The surface this binder covers is a patch of strands and loops on a cysteine proteinase inhibitor from flowering plants.

Target sequence: MAEANGERPARKLGGVRDAPAGRENDLEAIELARFAIAEHNSKTNAMLEFERLVKVRQQVVAGTMHHFTVEVKEAGGAKKLYEAKVWEKVWENFKQLQSFEPVGDAAAA

Starting design, a 68-residue minibinder: QHHHMSAAEKRALMRKMLKVLQFILDSLKDAMESESEDAIEDVMEILRNARTAMREMFPVLQRMAAQQ

Predicted complex (target, then binder):
């Protein structure tokens, strides 16, 4: 019985929803996406440059988990897509990069 | 750094909290209207997380009220 385990281990992103239309052009969302890239660059000594916020999804956690699909330019000029997860608690001005991972090959597809 | 919030800053923070509460309501609506077999589990998870968020918001509101 699936409920006997409490939570389903295969389910990673329960309750993830598309953000309202146009959120990808919202300055606050873009600032969070830029924060994610800056944190990633700092942690990994990368030099990714923000190009475009492609998609925003959101998940209710203790606060908001933002799921950003960002297009970045690598040092050699190649453009790649990454998914960044940023946890935000607006009531304490808290934000933290949770993950930053490639989505797949953008140019080779 | 200790910071006394202006009235404008307090209003801005409360508007941000309202946006989070609206997002929670929208998420609950989507989950309750979903035909997913996981719909009830989604609602429960959203409510649990909302409870934690509101527990964290309350002392912030208490501090703002104490500055009046």
């Amino acid at each position: 019985m699936a409920e006997a385990n409490g939570e389903r281990p295969a389910r990673k992103l329960g309750g993830v929803r598309d953000a309202p239309a146009g959120r990808e052009n919202d300055l606050e969302a873009i600032e969070l996406a830029r924060f994610a890239i800056a944190e990633h660059n700092s942690k990994t000594n990368a030099m990714l440059e923000f190009e475009r916020l492609v998609k925003v999804r959101q998940q209710v956690v203790a606060g908001t988990m933002h799921h950003f699909t960002v297009e970045v330019k690598e040092a050699g000029g190649a453009k790649k897509l990454y998914e960044a997860k940023v946890w935000e608690k607006v009531w304490e001005n808290f934000k933290q990069l949770q993950s930053f991972e490639p989505v797949g090959d953008a140019a080779a597809a | 750094q200790h910071h006394h919030m202006s009235a404008a800053e307090k209003r801005a923070l409360m508007r941000k909290m309202l946006k989070v509460l609206q997002f929670i309501l929208d998420s609950l609506k989507d989950a309750m209207e979903s035909e997913s077999e996981d719909a009830i589990e989604d609602v429960m998870e959203i409510l649990r997380n909302a409870r934690t968020a509101m527990r964290e918001m309350f002392p912030v509101l208490q501090r703002m009220a104490a500055q009046q």

Two binder helices lie across the target's segment from Q58 to T64 and a neighbouring loop bearing V90 and W91, with target R11, R17 and K89 nearby. All structures and changes in binding here are computed, not measured. Swaps always refer to binder residues, and each variant is compared with the incumbent, the best design so far.

## Positions 52 and 53

Q: T52 and A53 rest against target A62, and A53 also meets W91. Is predicted binding preserved, improved, or reduced following T52->Y and A53->F?

A: Greatly reduced. The binder can no longer be placed reliably. Two aromatic rings probably overcrowd a spot where small side chains sit close to the target.

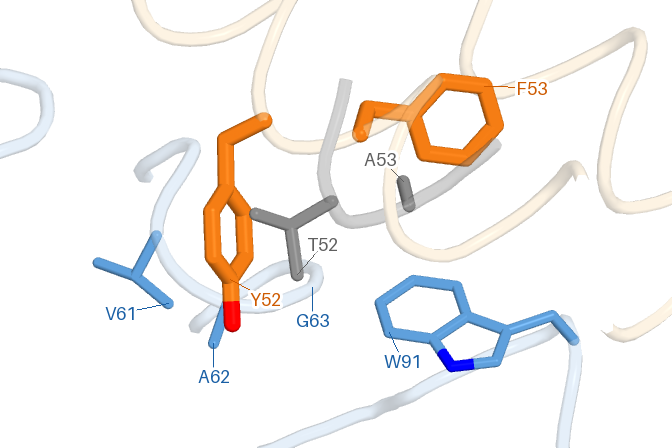
A53->F and T52->Y near target V61, A62, G63 and W91, with old side chains gray, new ones orange and target residues blue. Each close-up shows one of several predicted models, with close polar atoms joined by dashes; a bond that most other predictions lack is treated as absent in the text.

## Positions 42 and 49

Q: D42 forms a salt bridge with target R11. N49 touches target V60 and V61 and hydrogen-bonds to V60's backbone. How would you describe the predicted impact of D42->E and N49->D?

A: Negative, most likely, and the docking becomes uncertain. Aspartate cannot donate a hydrogen bond as asparagine does, and its charge may be costly beside valines.

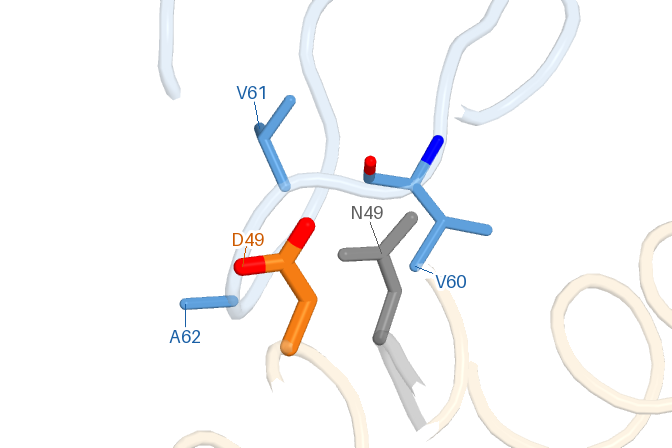
N49->D beside target V60, V61 and A62.

## Positions 13, 23 and 42

Q: Binder L13 grazes target V90 and W91, F23 covers target Q58, Q59, V60 and T64, and D42 pairs with target R11. Evaluate the effect of L13->M, F23->L and D42->E on predicted affinity.

A: Predicted affinity increases, and this variant becomes the incumbent. M13 settles against V90 and W91, while L23 trades T64 for target R17. Better nonpolar fit may outweigh the salt bridge that E42 gives up.

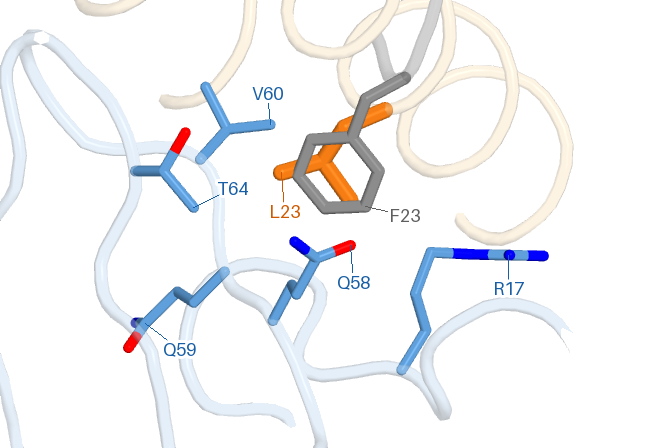
F23->L among target R17, Q58, Q59, V60 and T64.

## Positions 23 and 34

Q: L23 touches target R17, Q58, Q59 and V60, while S34 has no lasting partner. Predict the consequence of L23->V and S34->D for target engagement.

A: Probably weaker engagement. V23 retains only Q58, and D34 finds no partner. Valine seems too short to span this site.

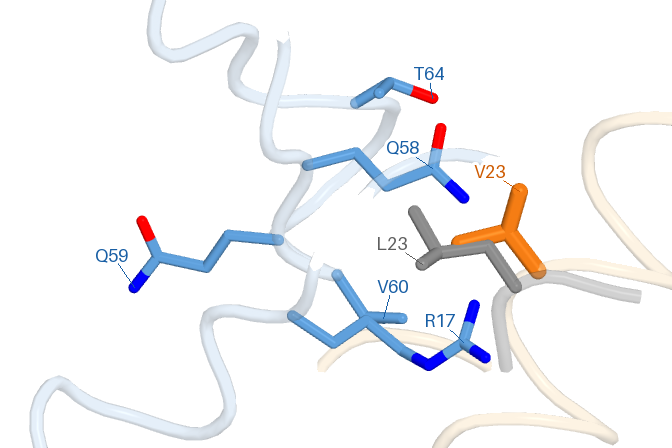
L23->V with target R17, Q58, Q59, V60 and T64.

## Positions 23, 42 and 49

Q: L23 and N49 both meet target V60, among other residues, while E42 is free. Is modelled binding preserved, improved, or reduced following L23->K, E42->A and N49->L?

A: Sharply reduced, with no dependable arrangement of the complex. Lysine may bring positive charge too near target R17, though the other swaps could share the blame.

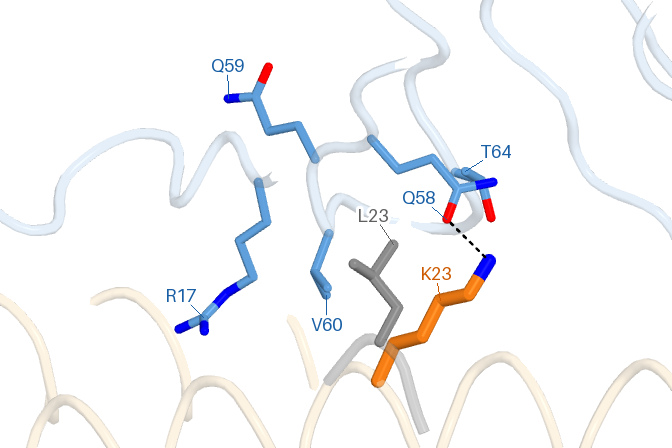
L23->K near target R17, Q58, Q59, V60 and T64.

## Positions 23 and 45

Q: L23 spans target R17 and Q58 to V60, and E45 has no steady partner. How would you describe the expected impact of L23->F and E45->Q?

A: Negative, most likely. F23 reaches the same residues and Q45 stays free, but binder M13 loses target V90 and binder D26 loses target R17. The larger ring may shift the first helix.

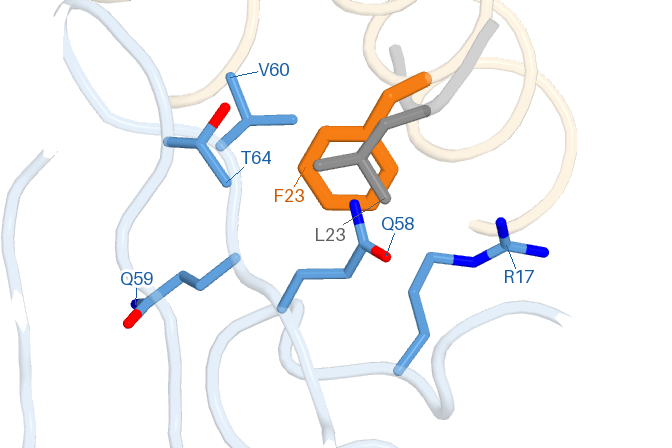
L23->F beside target R17, Q58, Q59, V60 and T64.

## Positions 23 and 41

Q: L23 has those same neighbours, and E41 lies near the like charge of target E3. Evaluate the effect of L23->F and E41->H on computed affinity.

A: Computed affinity decreases. H41 removes the like-charge pairing, yet the same M13 and D26 contacts vanish. The repetition suggests leucine suits position 23 better than phenylalanine, although neither variant tests that swap alone.

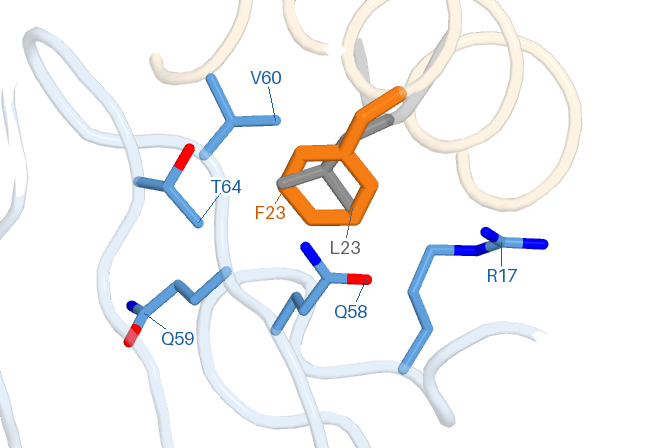
L23->F against target R17, Q58, Q59, V60 and T64.

## Positions 27, 34 and 56

Q: S27 brushes target G15, R17 and V60, and S34 is free. E56, close to target E92, salt-bridges to target K89 and hydrogen-bonds to W91. Predict the consequence of S27->N, S34->A and E56->D.

A: Probably much weaker engagement, with the binder's position left in doubt. Aspartate may be too short to reach both K89 and W91, and N27 could add crowding.

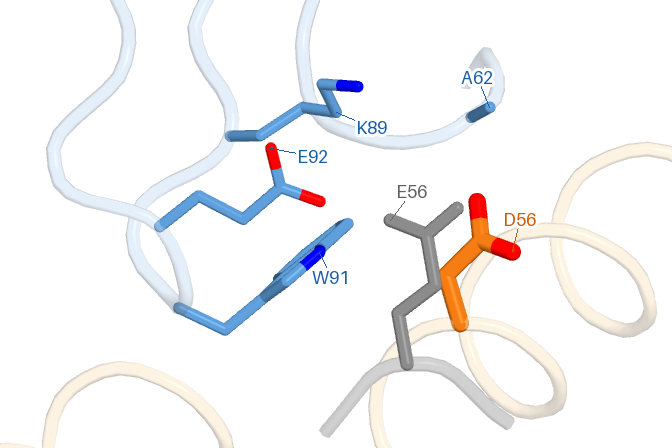
E56->D near target A62, K89, W91 and E92.

## Positions 30, 40 and 53

Q: D30 pairs with target R17, I40 has no partner, and A53 touches target W91. Is predicted binding preserved, improved, or reduced following D30->E, I40->D and A53->S?

A: Greatly improved, giving a new incumbent. E30 keeps the salt bridge and D40 stays free. S53 still touches W91 and adds a hydrogen bond to the backbone of target G63. A small hydroxyl plausibly suits this tight spot, but the credit belongs to the swaps as a group.

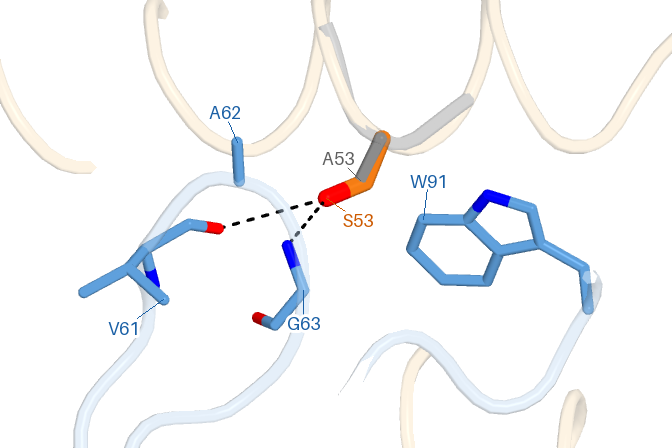
A53->S beside target V61, A62, G63 and W91.

## Positions 14 and 47

Q: Neither M14 nor L47 makes lasting contact with the target. How would you describe the predicted impact of M14->R and L47->G?

A: Positive, most likely, and both swaps join the incumbent. Neither new residue engages the target, and glycine usually destabilizes helices. The contacts do not explain this gain.

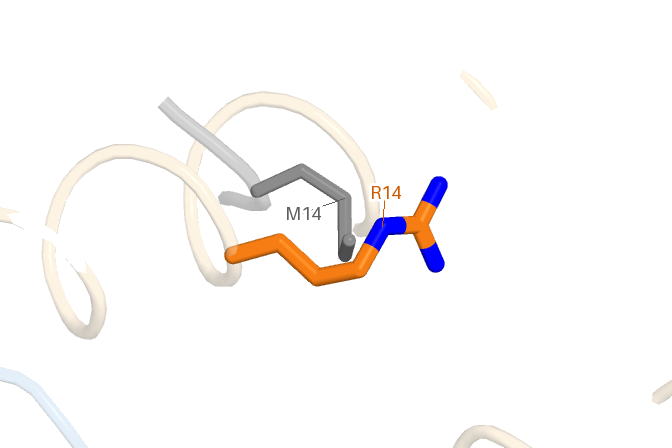
M14->R, with no target residue close enough to draw.

## Positions 23 and 48

Q: L23 now touches target R17, Q58 and V60, while R48 is free. Evaluate the effect of L23->M and R48->P on expected affinity.

A: Expected affinity decreases steeply, and no convincing complex emerges. Proline lacks the backbone NH that a helix needs and probably disrupts the second one, so methionine cannot be judged separately.

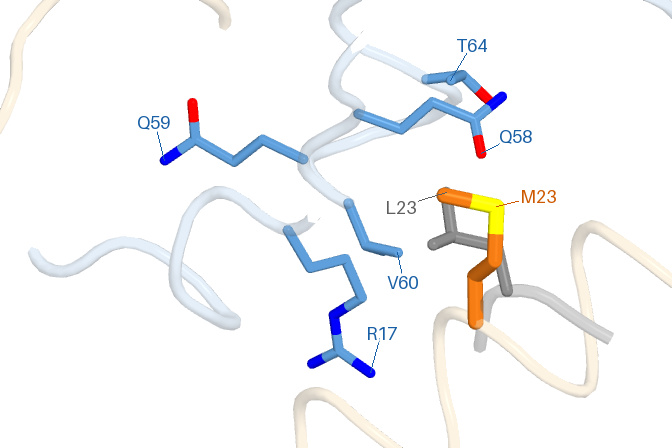
L23->M among target R17, Q58, Q59, V60 and T64.

## Positions 42 and 48

Q: E42 skims target L13 and G14, and R48 has no partner. Predict the consequence of E42->Q and R48->K.

A: Probably no change in engagement, so the incumbent stays. Neither new residue holds on to the target. These mild swaps apparently disturb little that matters.

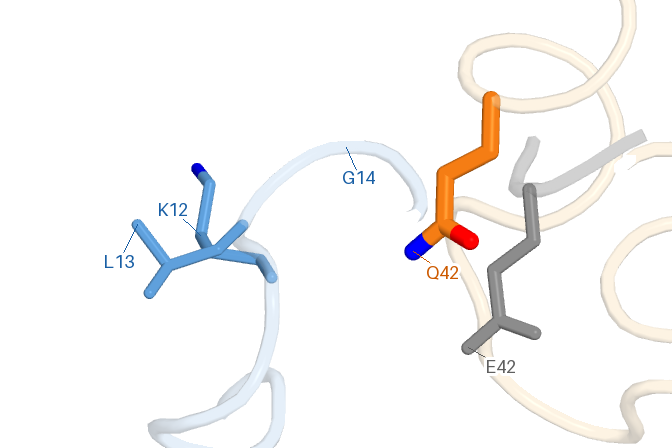
E42->Q near target K12, L13 and G14.

## Positions 20, 41 and 48

Q: V20 rests on target V90 and W91, E41 now salt-bridges to target R11, and R48 is free. Is modelled binding preserved, improved, or reduced following V20->E, E41->D and R48->Q?

A: Reduced. E20 keeps W91, meets target G63 and hydrogen-bonds to T64, but loses V90. D41 touches R11 without the salt bridge, and Q48 is free. A new hydrogen bond may not repay the lost ion pair and a charge in a nonpolar patch.

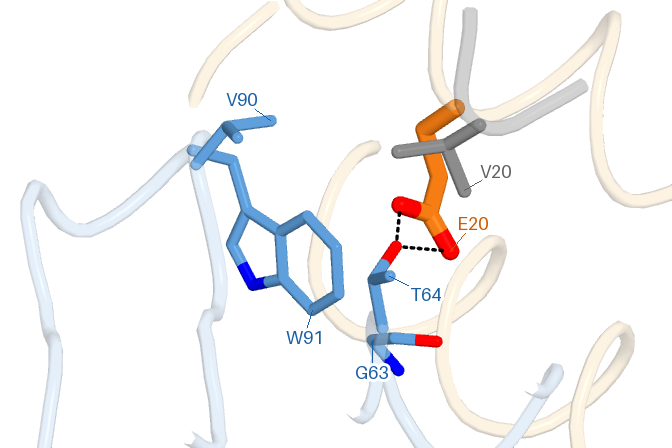
V20->E among target G63, T64, V90 and W91.

## Positions 17 and 56

Q: M17 leans on target W91, and E56 links target K89 and W91 near E92. How would you describe the computed impact of M17->Y and E56->R?

A: Negative, most likely. Y17 reaches V90 as well, and R56 pairs with E92, but the bonds to K89 and W91 disappear. Binder M13 and V20 also lose W91. The bulkier residues may unsettle the fit around the tryptophan.

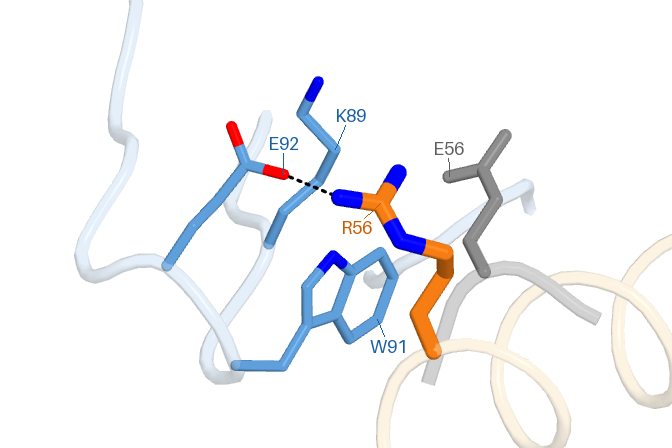
E56->R beside target K89, W91 and E92.

## Positions 1, 23 and 30

Q: Q1 is free, L23 meets target R17, Q58 and V60, and E30 salt-bridges to R17. Evaluate the effect of Q1->Y, L23->V and E30->Y on predicted affinity.

A: Predicted affinity decreases greatly. Y1 finds nothing, V23 again keeps only Q58, and Y30 touches R17 with no charge to offer. Loosening both holds on that arginine probably contributes.

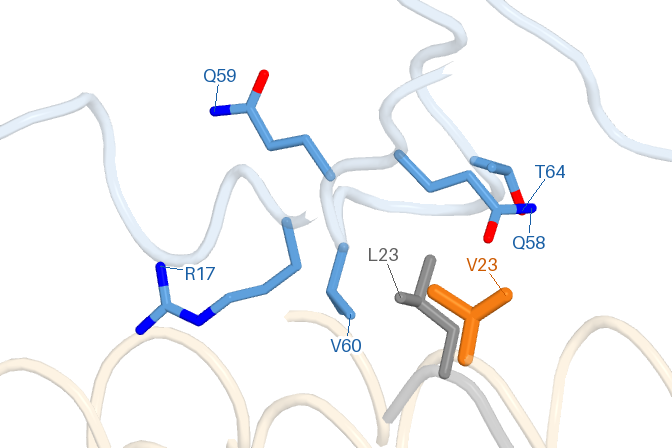
L23->V near target R17, Q58, Q59, V60 and T64.

## Positions 49, 56 and 57

Q: N49 touches target V60 and V61, E56 bonds to target K89 and W91, and M57 lies against W91. Predict the consequence of N49->I, E56->H and M57->L.

A: Probably far weaker engagement. I49 adds target L13, and H56 and L57 still touch W91, but glutamate's polar bonds are gone. Binder M13 and V20 lose W91, and I46 loses target V60. Added nonpolar contact seems a poor substitute for the original fit.

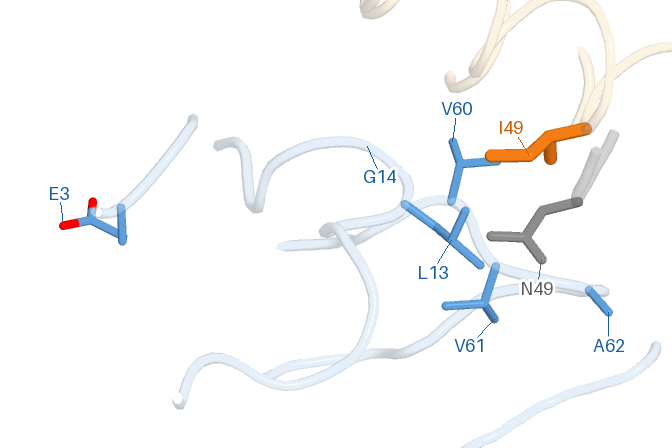
N49->I with target E3, L13, G14, V60, V61 and A62.

## Positions 42, 52 and 57

Q: E42 grazes target L13 and G14, T52 sits against target A62, and M57 against target W91. Is predicted binding preserved, improved, or reduced following E42->N, T52->M and M57->Y?

A: Reduced. N42 is free and M52 only skims A62. Y57 keeps W91, but binder V20 loses it. Larger side chains may fit less well along these loops.

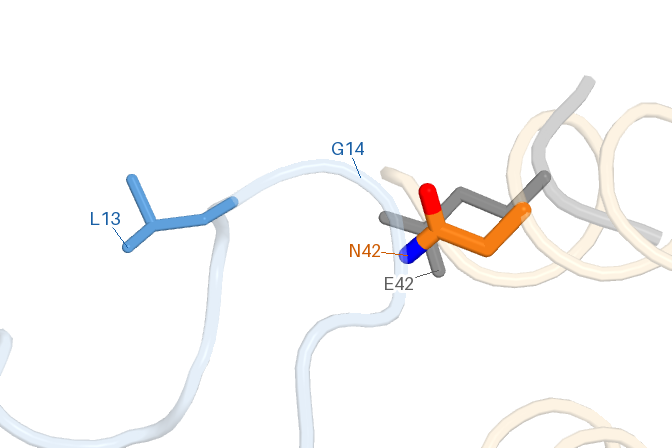
E42->N beside target L13 and G14.

## What the target wants

The overall best design carries L13->M, M14->R, F23->L, D30->E, I40->D, D42->E, L47->G and A53->S. It is predicted to bind far better than the start, with a confidently modelled interface.

Final design: QHHHMSAAEKRAMRRKMLKVLQLILDSLKEAMESESEDADEEVMEIGRNARTSMREMFPVLQRMAAQQ

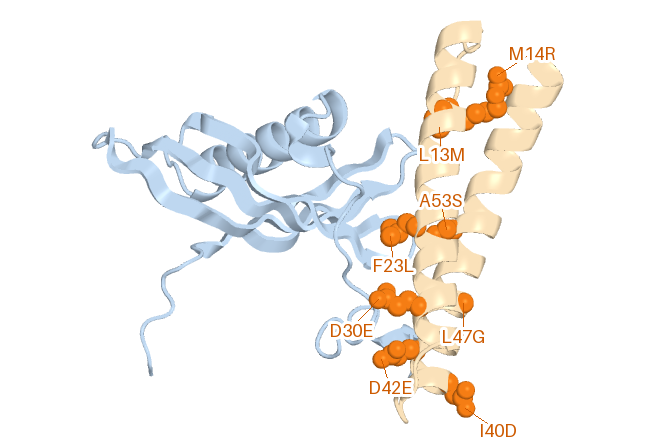
The whole final complex, with the target pale blue, the binder pale orange and side chains that differ from the start as orange spheres.

The predictions favor nonpolar side chains of moderate size around target W91, supplied by binder M13, M17, V20 and M57. Target V60 is covered by binder L23, I24, I46 and the neutral N49, with leucine preferred at 23. Near target A62 and G63 they favor small residues: threonine at 52 and a hydrogen-bonding serine at 53.

Around these patches, the favored design matches charges. Binder E56 reaches target K89 and W91, E30 pairs with target R17, and E41 and E45 with target R11. Binder R15 and K19 meet target E28, and K19 also meets target D26.

Since every swap is tested in company, the cautions are inferences. The predictions argue against bulk at 52 and 53, valine or phenylalanine at 23, charge at 20, 23 or 49, proline within a helix, and giving up the glutamate at 56.